# Designing a minibinder against the methyltransferase RlmH

The target is 23S rRNA (pseudouridine(1915)-N(3))-methyltransferase RlmH from Clostridiaceae.

Target sequence: MTIHLLCLGTLKENYLKDAQRDLVASLVRKNGINSCQIIEFNEEPLNEQASQGQIQSALAMEATRIREKIPKNARLICLDINGKPAKPDFFAAVRTKMQDIGQTDLVLIIGGSNGIHESLKRQAKHRISFSHLTYPHQLFRIALLEALALYL

Starting minibinder: GLEKIKKKLKGILKNMKKLKKDVEELIENGADEKIGFFLSSMFIKAFKRIFRNVFENPSNDPEVLELIKQGKEKIEEVDDLLKILEKMNQ

Backbone model:
Amino acid sequence: MTIHLLCLGTLKENYLKDAQRDLVASLVRKNGINSCQIIEFNEEPLNEQASQGQIQSALAMEATRIREKIPKNARLICLDINGKPAKPDFFAAVRTKMQDIGQTDLVLIIGGSNGIHESLKRQAKHRISFSHLTYPHQLFRIALLEALALYL
Amino acid sequence: GLEKIKKKLKGILKNMKKLKKDVEELIENGADEKIGFFLSSMFIKAFKRIFRNVFENPSNDPEVLELIKQGKEKIEEVDDLLKILEKMNQ
Repeated sequence: MTIHLLCLGTLKENYLKDAQRDLVASLVRKNGINSCQIIEFNEEPLNEQASQGQIQSALAMEATRIREKIPKNARLICLDINGKPAKPDFFAAVRTKMQDIGQTDLVLIIGGSNGIHESLKRQAKHRISFSHLTYPHQLFRIALLEALALYL
Repeated sequence: GLEKIKKKLKGILKNMKKLKKDVEELIENGADEKIGFFLSSMFIKAFKRIFRNVFENPSNDPEVLELIKQGKEKIEEVDDLLKILEKMNQ
């Protein structure tokens, strides 16, 4: 299995980059995990007073760039605050299903400040909420990697 | 520099205090304890990992040492609350 983590935004601090590196190393040591690739995308710039139309246009541009990095026949998960709350067994169940049908690519999308464009959410097999808690996006990525390393 | 390190540690502590409060609310309200326990556990693991390098290579600056002490204390407080929440989930 190859994991593709497609992220809006970048890790700014070395301690976060180090945490990510260590978690990726732990993840690829798991039986059946071949690699974990993390691709960072810049958010489309928006001012504080952006209209809903401007927000949707920015999200559509982000989605176009993200979609170019999604392999064929990948299982796609959108991390969406309005998605189903992630149960403890979610990631293990996804791995089992992928093994059962011979699917080899897992893609997780972490949206930016304004979320993920609806076209990607409609394309996704799963739309899950990993937290209703308002944490910085960089901490959210590290918490998600902890869950993947433990339960995938 | 030193002031950048202090700012980062204060920010991390703020998020850890928020996590503690969120876990306390889960215990008080009792709803979705299994999911709440899972998610809170992942965030505390993230904080422990992020803090690890700071814990292993502490500065001699008194304010940095105090912030590290507060971080360790907050981690212990959250771990204790998560044990309570875990028991509620059976």

Every structure and change in binding described here is a computed prediction, not a measurement.

## Step 1: F47H and R49E

Mutating the binder with F47H and R49E gives a much poorer predicted binder, with no reliable placement on the target. Originally, Phe47 touches the target's Leu139, while Arg49 lies against its Ala19 and Leu23 and forms a salt bridge with Glu146. Glutamate would face a like charge there, and histidine is more polar than phenylalanine, so either mutation could be responsible. The starting sequence remains the working design.

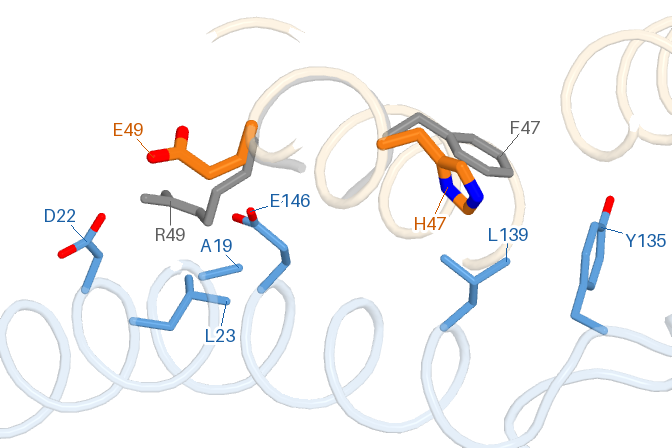
R49E and F47H overlaid on the starting pose near target Leu139 and Glu146, with old side chains gray, new ones orange and target residues blue. Only one of the repeated predictions is pictured each time, with dashes for its possible hydrogen bonds; only those that persist from model to model count as bonds in the text.

## Step 2: N15L, F38Y and L39I

The combination of N15L, F38Y and L39I is a poorer predicted binder and is dropped. Leu15 keeps the target's Pro136 but loses Leu139, and Tyr38 loses Ala86. Ile39 adds target Ser131 to its contact with Phe130, while binder Lys18 leaves the target's Thr134 and Tyr135. The losses may outweigh the gain, but no single mutation can be blamed.

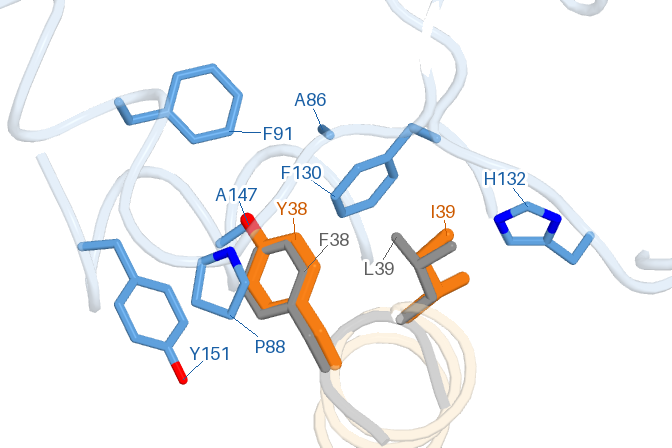
F38Y and L39I near target Ala86, Pro88, Phe130 and Tyr151.

## Step 3: R49F

R49F alone makes a far poorer predicted binder, one that cannot be positioned with confidence. Phenylalanine could in principle cover the target's Ala19 and Leu23, but it has no charge to pair with Glu146. Arginine's long chain and positive tip seem to suit this mixed site, and Arg49 stays.

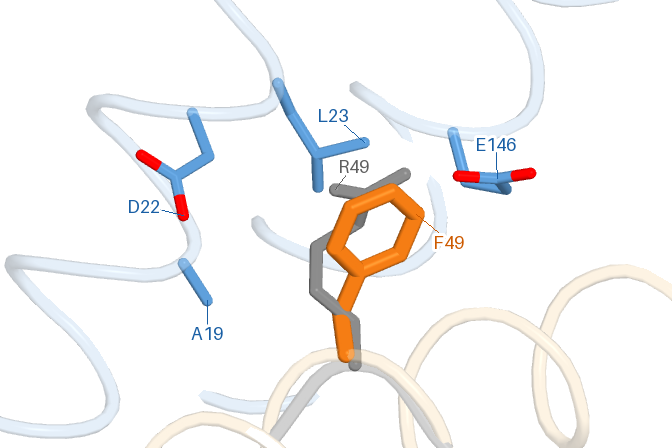
R49F beside target Ala19, Asp22, Leu23 and Glu146.

## Step 4: K8R and I35R

With K8R and I35R, the design is about as good a predicted binder as before. Arg8 preserves the salt bridge to the target's Glu13 but gives up Tyr15, and Arg35 touches target Pro85 without reaching Lys87. Binder Asn53 gains a hydrogen bond to the backbone of target Tyr15, while Lys18, Leu19 and Lys45 on the binder lose contacts. Neither mutation is kept.

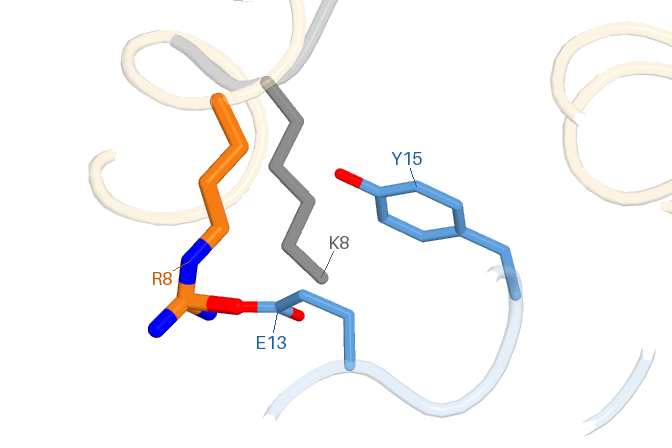
K8R beside target Glu13 and Tyr15.

## Step 5: I12F and R49Y

Pairing I12F with R49Y yields a much poorer predicted binder, so both are discarded. Phe12 only grazes the target's Tyr15, which Ile12 rests against. Tyr49 covers target Ala19, Asp22 and Leu23 but forfeits the salt bridge to Glu146, and binder Asp22 loses its hydrogen bond to target Tyr135. The result fits a need for positive charge at position 49, though Phe12 may share the blame.

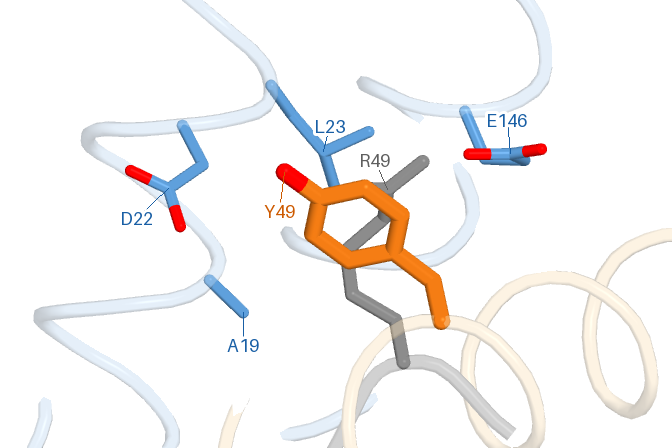
R49Y among target Ala19, Asp22, Leu23 and Glu146.

## Step 6: I12G, M42F and F47M

A poorer predicted binder results from I12G, M42F and F47M, and none is retained. Glycine has no side chain to offer the target's Tyr15 and tends to destabilize helices. Phe42 holds most of methionine's contacts but loses target Phe130, while Met47 still meets Leu139. The salt bridge from binder Lys8 to target Glu13 also disappears, leaving several plausible causes.

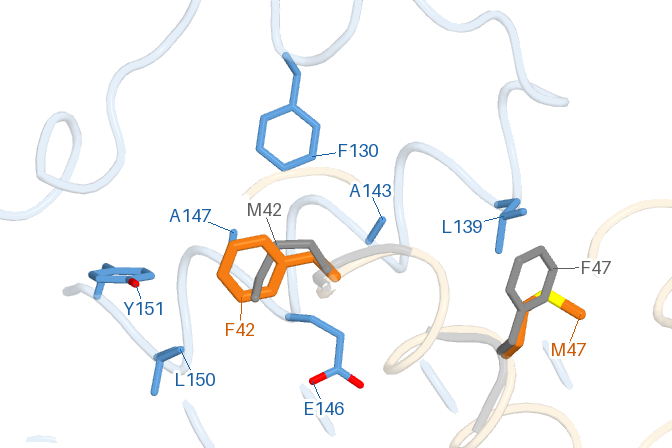
M42F and F47M near target Phe130, Leu139, Ala143 and Tyr151.

## Step 7: L39F and K45Q

L39F with K45Q is neither a better nor a poorer predicted binder. The larger Phe39 reaches the target's Ser131 as well as Phe130, whereas Gln45 stays beside Glu146 but loses Leu150. These shifts may offset each other or simply matter little. The working design is unchanged.

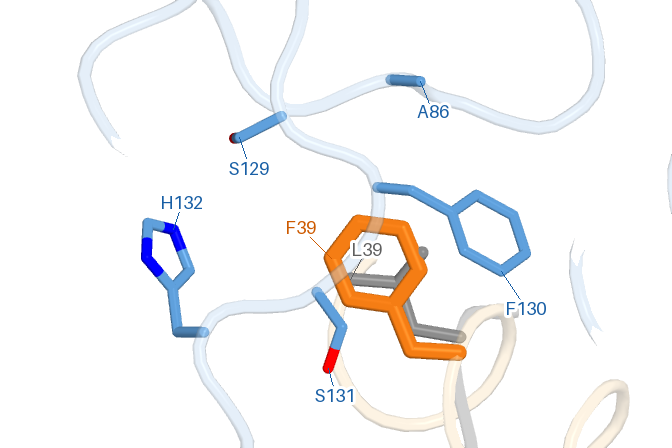
L39F near target Ala86, Phe130 and Ser131.

## Step 8: I12Y, K45A and I50R

Together, I12Y, K45A and I50R produce a far poorer predicted binder with no dependable pose, and are set aside. Alanine cuts short the side chain that lies along the target's Glu146 and Leu150. Arginine brings a charge to where Ile50 nestles against target Tyr15 and Leu16, and Tyr12 adds bulk beside that same tyrosine. Burying the charge seems costly, but its effect is not isolated.

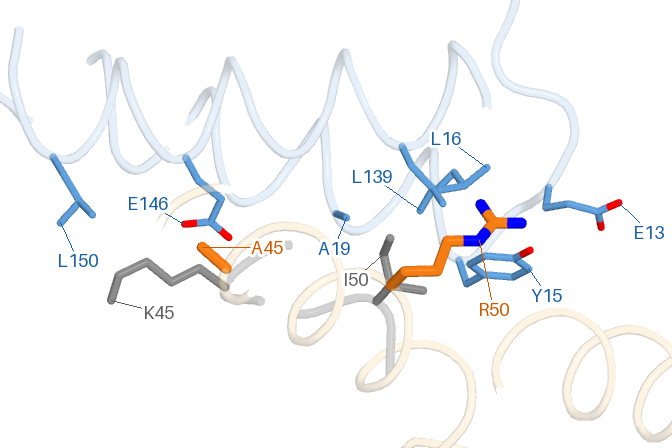
I50R and K45A overlaid on the working design's pose, near target Tyr15, Leu16, Glu146 and Leu150.

## Step 9: L39I

On its own, L39I makes a better predicted binder and enters the working design. Isoleucine touches the target's Phe130 just as leucine does, and binder Lys18 loses its contact with target Tyr135, so the contacts do not explain the gain. Branching closer to the backbone may offer a subtly better fit. The same mutation appears in step 2, where its companions apparently mask the benefit.

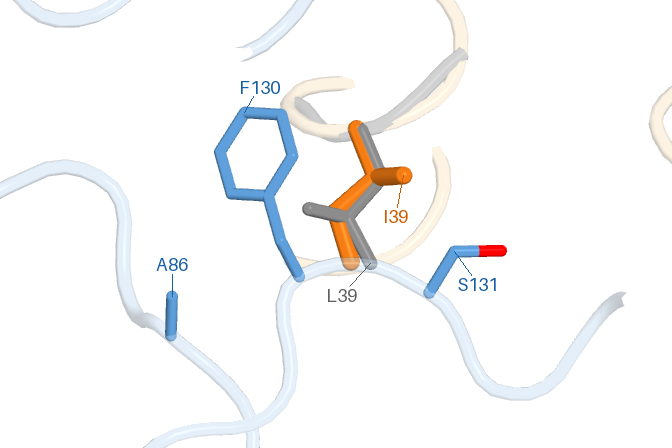
L39I beside target Ala86, Phe130 and Ser131.

## Step 10: F43H and K45Y

Introducing F43H and K45Y leaves a poorer predicted binder, and Ile39 remains the only change kept. His43 forms a hydrogen bond to the target's Tyr135 and reaches Phe130 and Leu133, but loses Ser131 and Phe140. Binder Asp22 switches its hydrogen bond from Tyr135 to the backbone of target Thr134, which Lys18 releases. Tyr45 keeps lysine's neighbors without its charge. One reading is that the largely hydrophobic site around position 43 prefers phenylalanine.

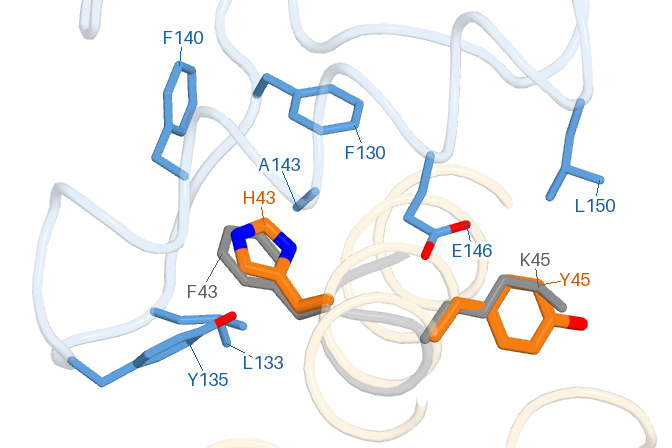
F43H and K45Y near target Tyr135, Phe140, Glu146 and Leu150.

## Step 11: K34E and I35S

The design carrying K34E and I35S is a better predicted binder, and both mutations go forward. Lys34 only brushes the target's Pro88, whereas Glu34 forms a salt bridge with Lys87. Ile35 leans on target Pro85 and Lys87; the smaller Ser35 stays against Pro85 and forms hydrogen bonds to the backbone of Pro85 and Ala86. An opposite charge and a small hydroxyl both appear suited to this target loop, though their contributions cannot be separated.

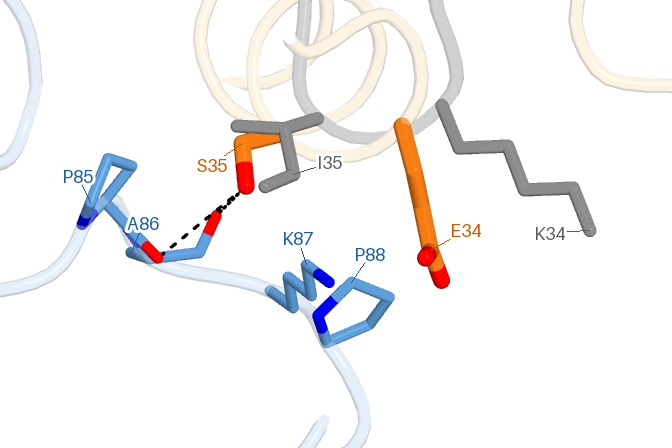
K34E and I35S along target Pro85, Ala86, Lys87 and Pro88.

## Step 12: L19I, S35A and V54L

L19I, S35A and V54L add up to a poorer predicted binder and are not adopted. Ile19 meets the target's Tyr135 more fully, and Leu54 touches Tyr15 as valine does. Ala35 lacks a hydroxyl, so the hydrogen bonds to target Pro85 and Ala86 vanish. Binder Lys18 and Asn53 also lose their bonds to the target backbone. This is consistent with a useful role for Ser35, without proving it.

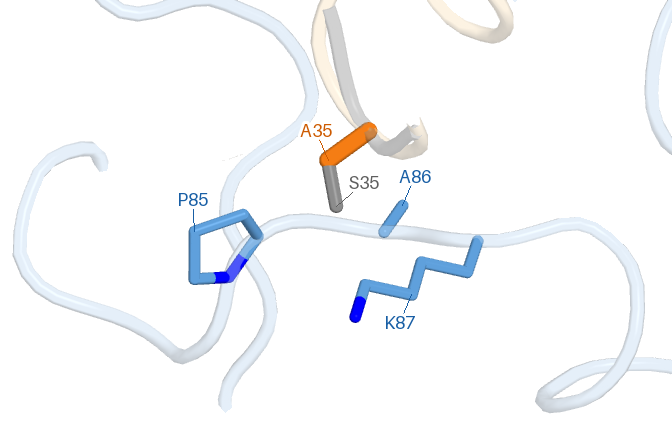
S35A beside target Pro85, Ala86 and Lys87.

## Step 13: K8N, F38Y and M42Y

After K8N, F38Y and M42Y, the design is a comparable predicted binder. Asn8 trades the salt bridge with the target's Glu13 for contact with Tyr15. Where Phe38 spreads across a patch including target Phe91, Phe130 and Tyr151, Tyr38 retains only Pro88. Tyr42 loses Phe130, Glu146 and Leu150 but makes a hydrogen bond to the backbone of Ala86, as binder Ser35 lets go of it. The contacts do not readily explain why so much rearrangement costs so little, and the working design stands.

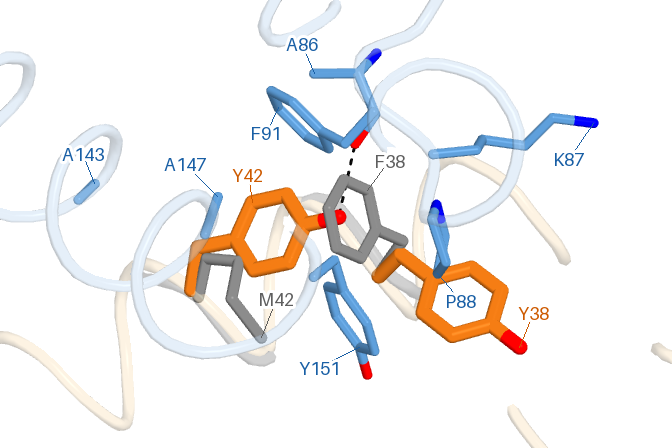
F38Y and M42Y near target Ala86, Pro88, Phe91 and Tyr151.

## Step 14: K7R and K45R

K7R and K45R give an essentially equivalent predicted binder and are not carried forward. Position 7 has no lasting contact with the target as either residue. Arg45 lies along the target's Glu146 and Leu150, like lysine, and adds a salt bridge to Glu146. A new charge pair evidently need not improve the prediction, perhaps because binder Arg49 already serves that glutamate.

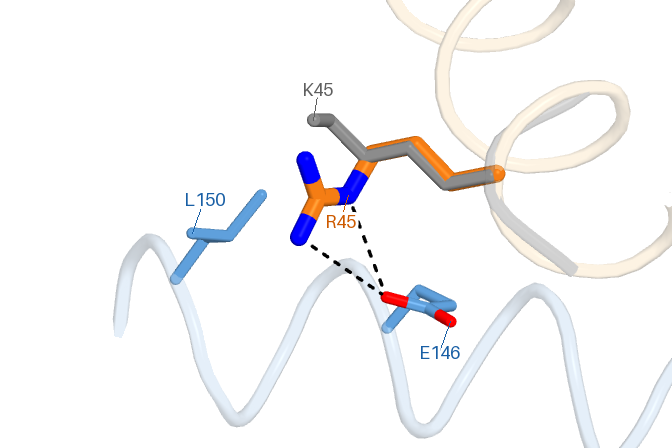
K45R beside target Glu146 and Leu150.

## Step 15: I50N

The single mutation I50N creates a much poorer predicted binder. Ile50 sits against the target's Tyr15 and Leu16, while Asn50 keeps only Tyr15. An amide probably pays to shed water here without finding a hydrogen-bond partner in return. Like the arginine in step 8, it points to a site that wants a hydrophobic side chain, and isoleucine stays.

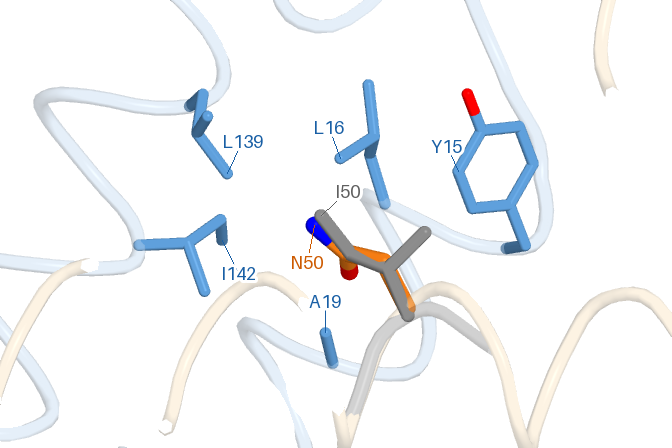
I50N near target Tyr15, Leu16, Leu139 and Ile142.

## Step 16: L19H

With L19H, the design becomes a poorer predicted binder. Leu19 has only slight contact with the target's Tyr135, and histidine makes a hydrogen bond to it. However, binder Asn15 and Lys18 both lose touch with that tyrosine. The new bond may not repay the disturbed packing, so leucine is retained.

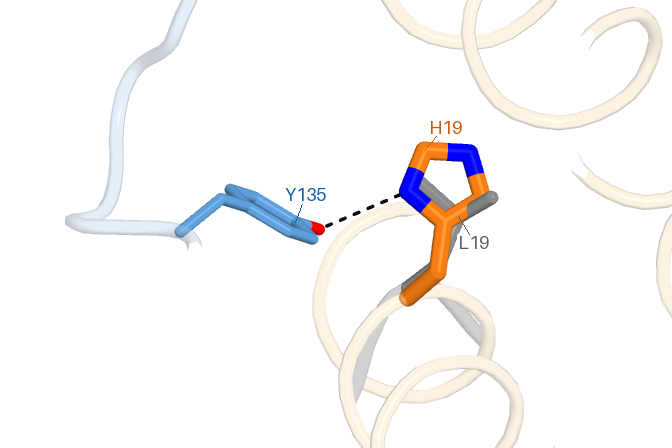
L19H beside target Tyr135.

## Step 17: K8S, K45R and N53I

Combining K8S, K45R and N53I delivers a better predicted binder, which becomes the working design. Ser8 gives up the salt bridge to the target's Glu13 but forms a hydrogen bond with Tyr15, and binder Lys4 now touches Glu13. Ile53 exchanges asparagine's hydrogen bond to the Tyr15 backbone for broader contact with target Tyr15, Asp18 and Ala19. Arg45 again pairs with Glu146. Since K45R brings no evident gain in step 14, the changes around Tyr15 are the likelier source.

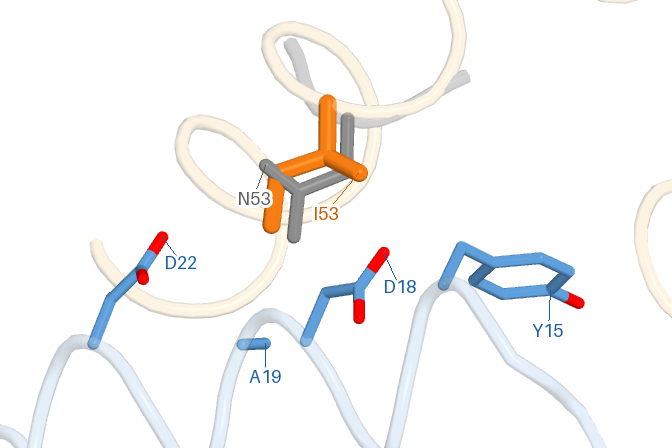
N53I against target Tyr15, Asp18, Ala19 and Asp22.

## Step 18: K21R

K21R results in much the same predicted binder and is left out. Neither lysine nor arginine makes sustained contact with the target from this position, and the charge is unchanged, so little effect would be expected.

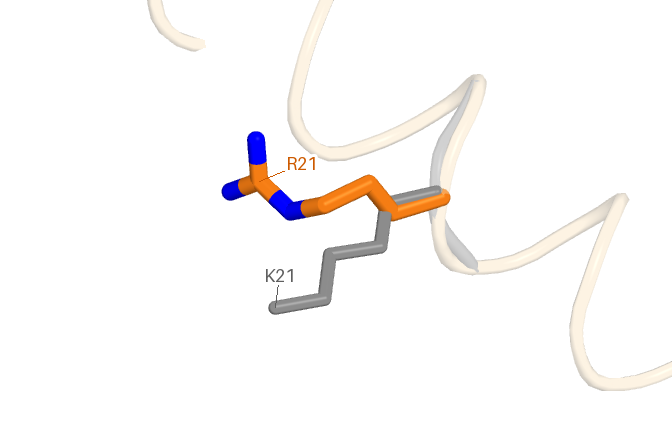
K21R, with no target residue near enough to be drawn.

## What RlmH wants from a binder

The best design is the one from step 17, carrying K8S, K34E, I35S, L39I, K45R and N53I. It is a far better predicted binder than the starting sequence, with a confidently modelled interface.

Final minibinder: GLEKIKKSLKGILKNMKKLKKDVEELIENGADEESGFFISSMFIRAFKRIFRIVFENPSNDPEVLELIKQGKEKIEEVDDLLKILEKMNQ

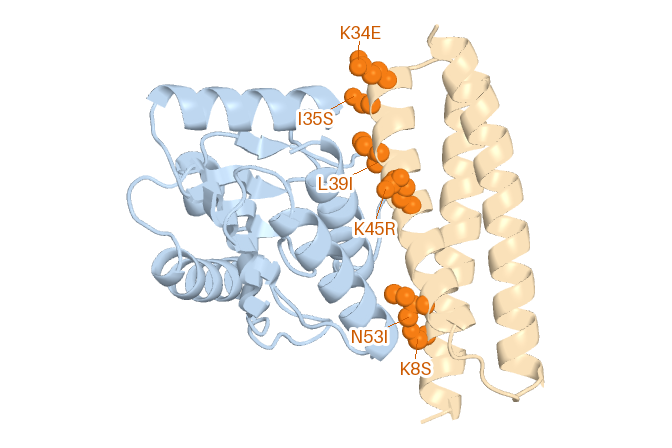
The final complex, with the target pale blue, the binder pale orange and side chains that differ from the start shown as orange spheres.

The predictions favor a hydrophobic face on the binder's second helix. Phe38, Ile39, Met42, Phe43, Ala46 and Phe47 cover the target surface around Phe130, Leu139, Ala143 and Tyr151, although tyrosines at 38 and 42 are tolerated in one combination. Further along, Ile50, Ile53 and Val54 gather around the target's Tyr15.

Around that face, the predictions favor well-matched polar groups. Binder Arg49 pairs with target Glu146, with Arg45 as a seemingly optional partner. Glu34 and Ser35, favored as a pair, meet the charge of target Lys87 and the neighboring backbone. From the first helix, Ser8 bonds to target Tyr15 and Lys18 to Thr134.

The clearest things to avoid are replacing Arg49 with an aromatic or acidic residue and putting a polar or charged side chain at position 50. Histidine is disfavored at 19, and possibly at 43, even though it adds a hydrogen bond. A new polar contact does not guarantee better predicted binding, especially when it disturbs the packing around it.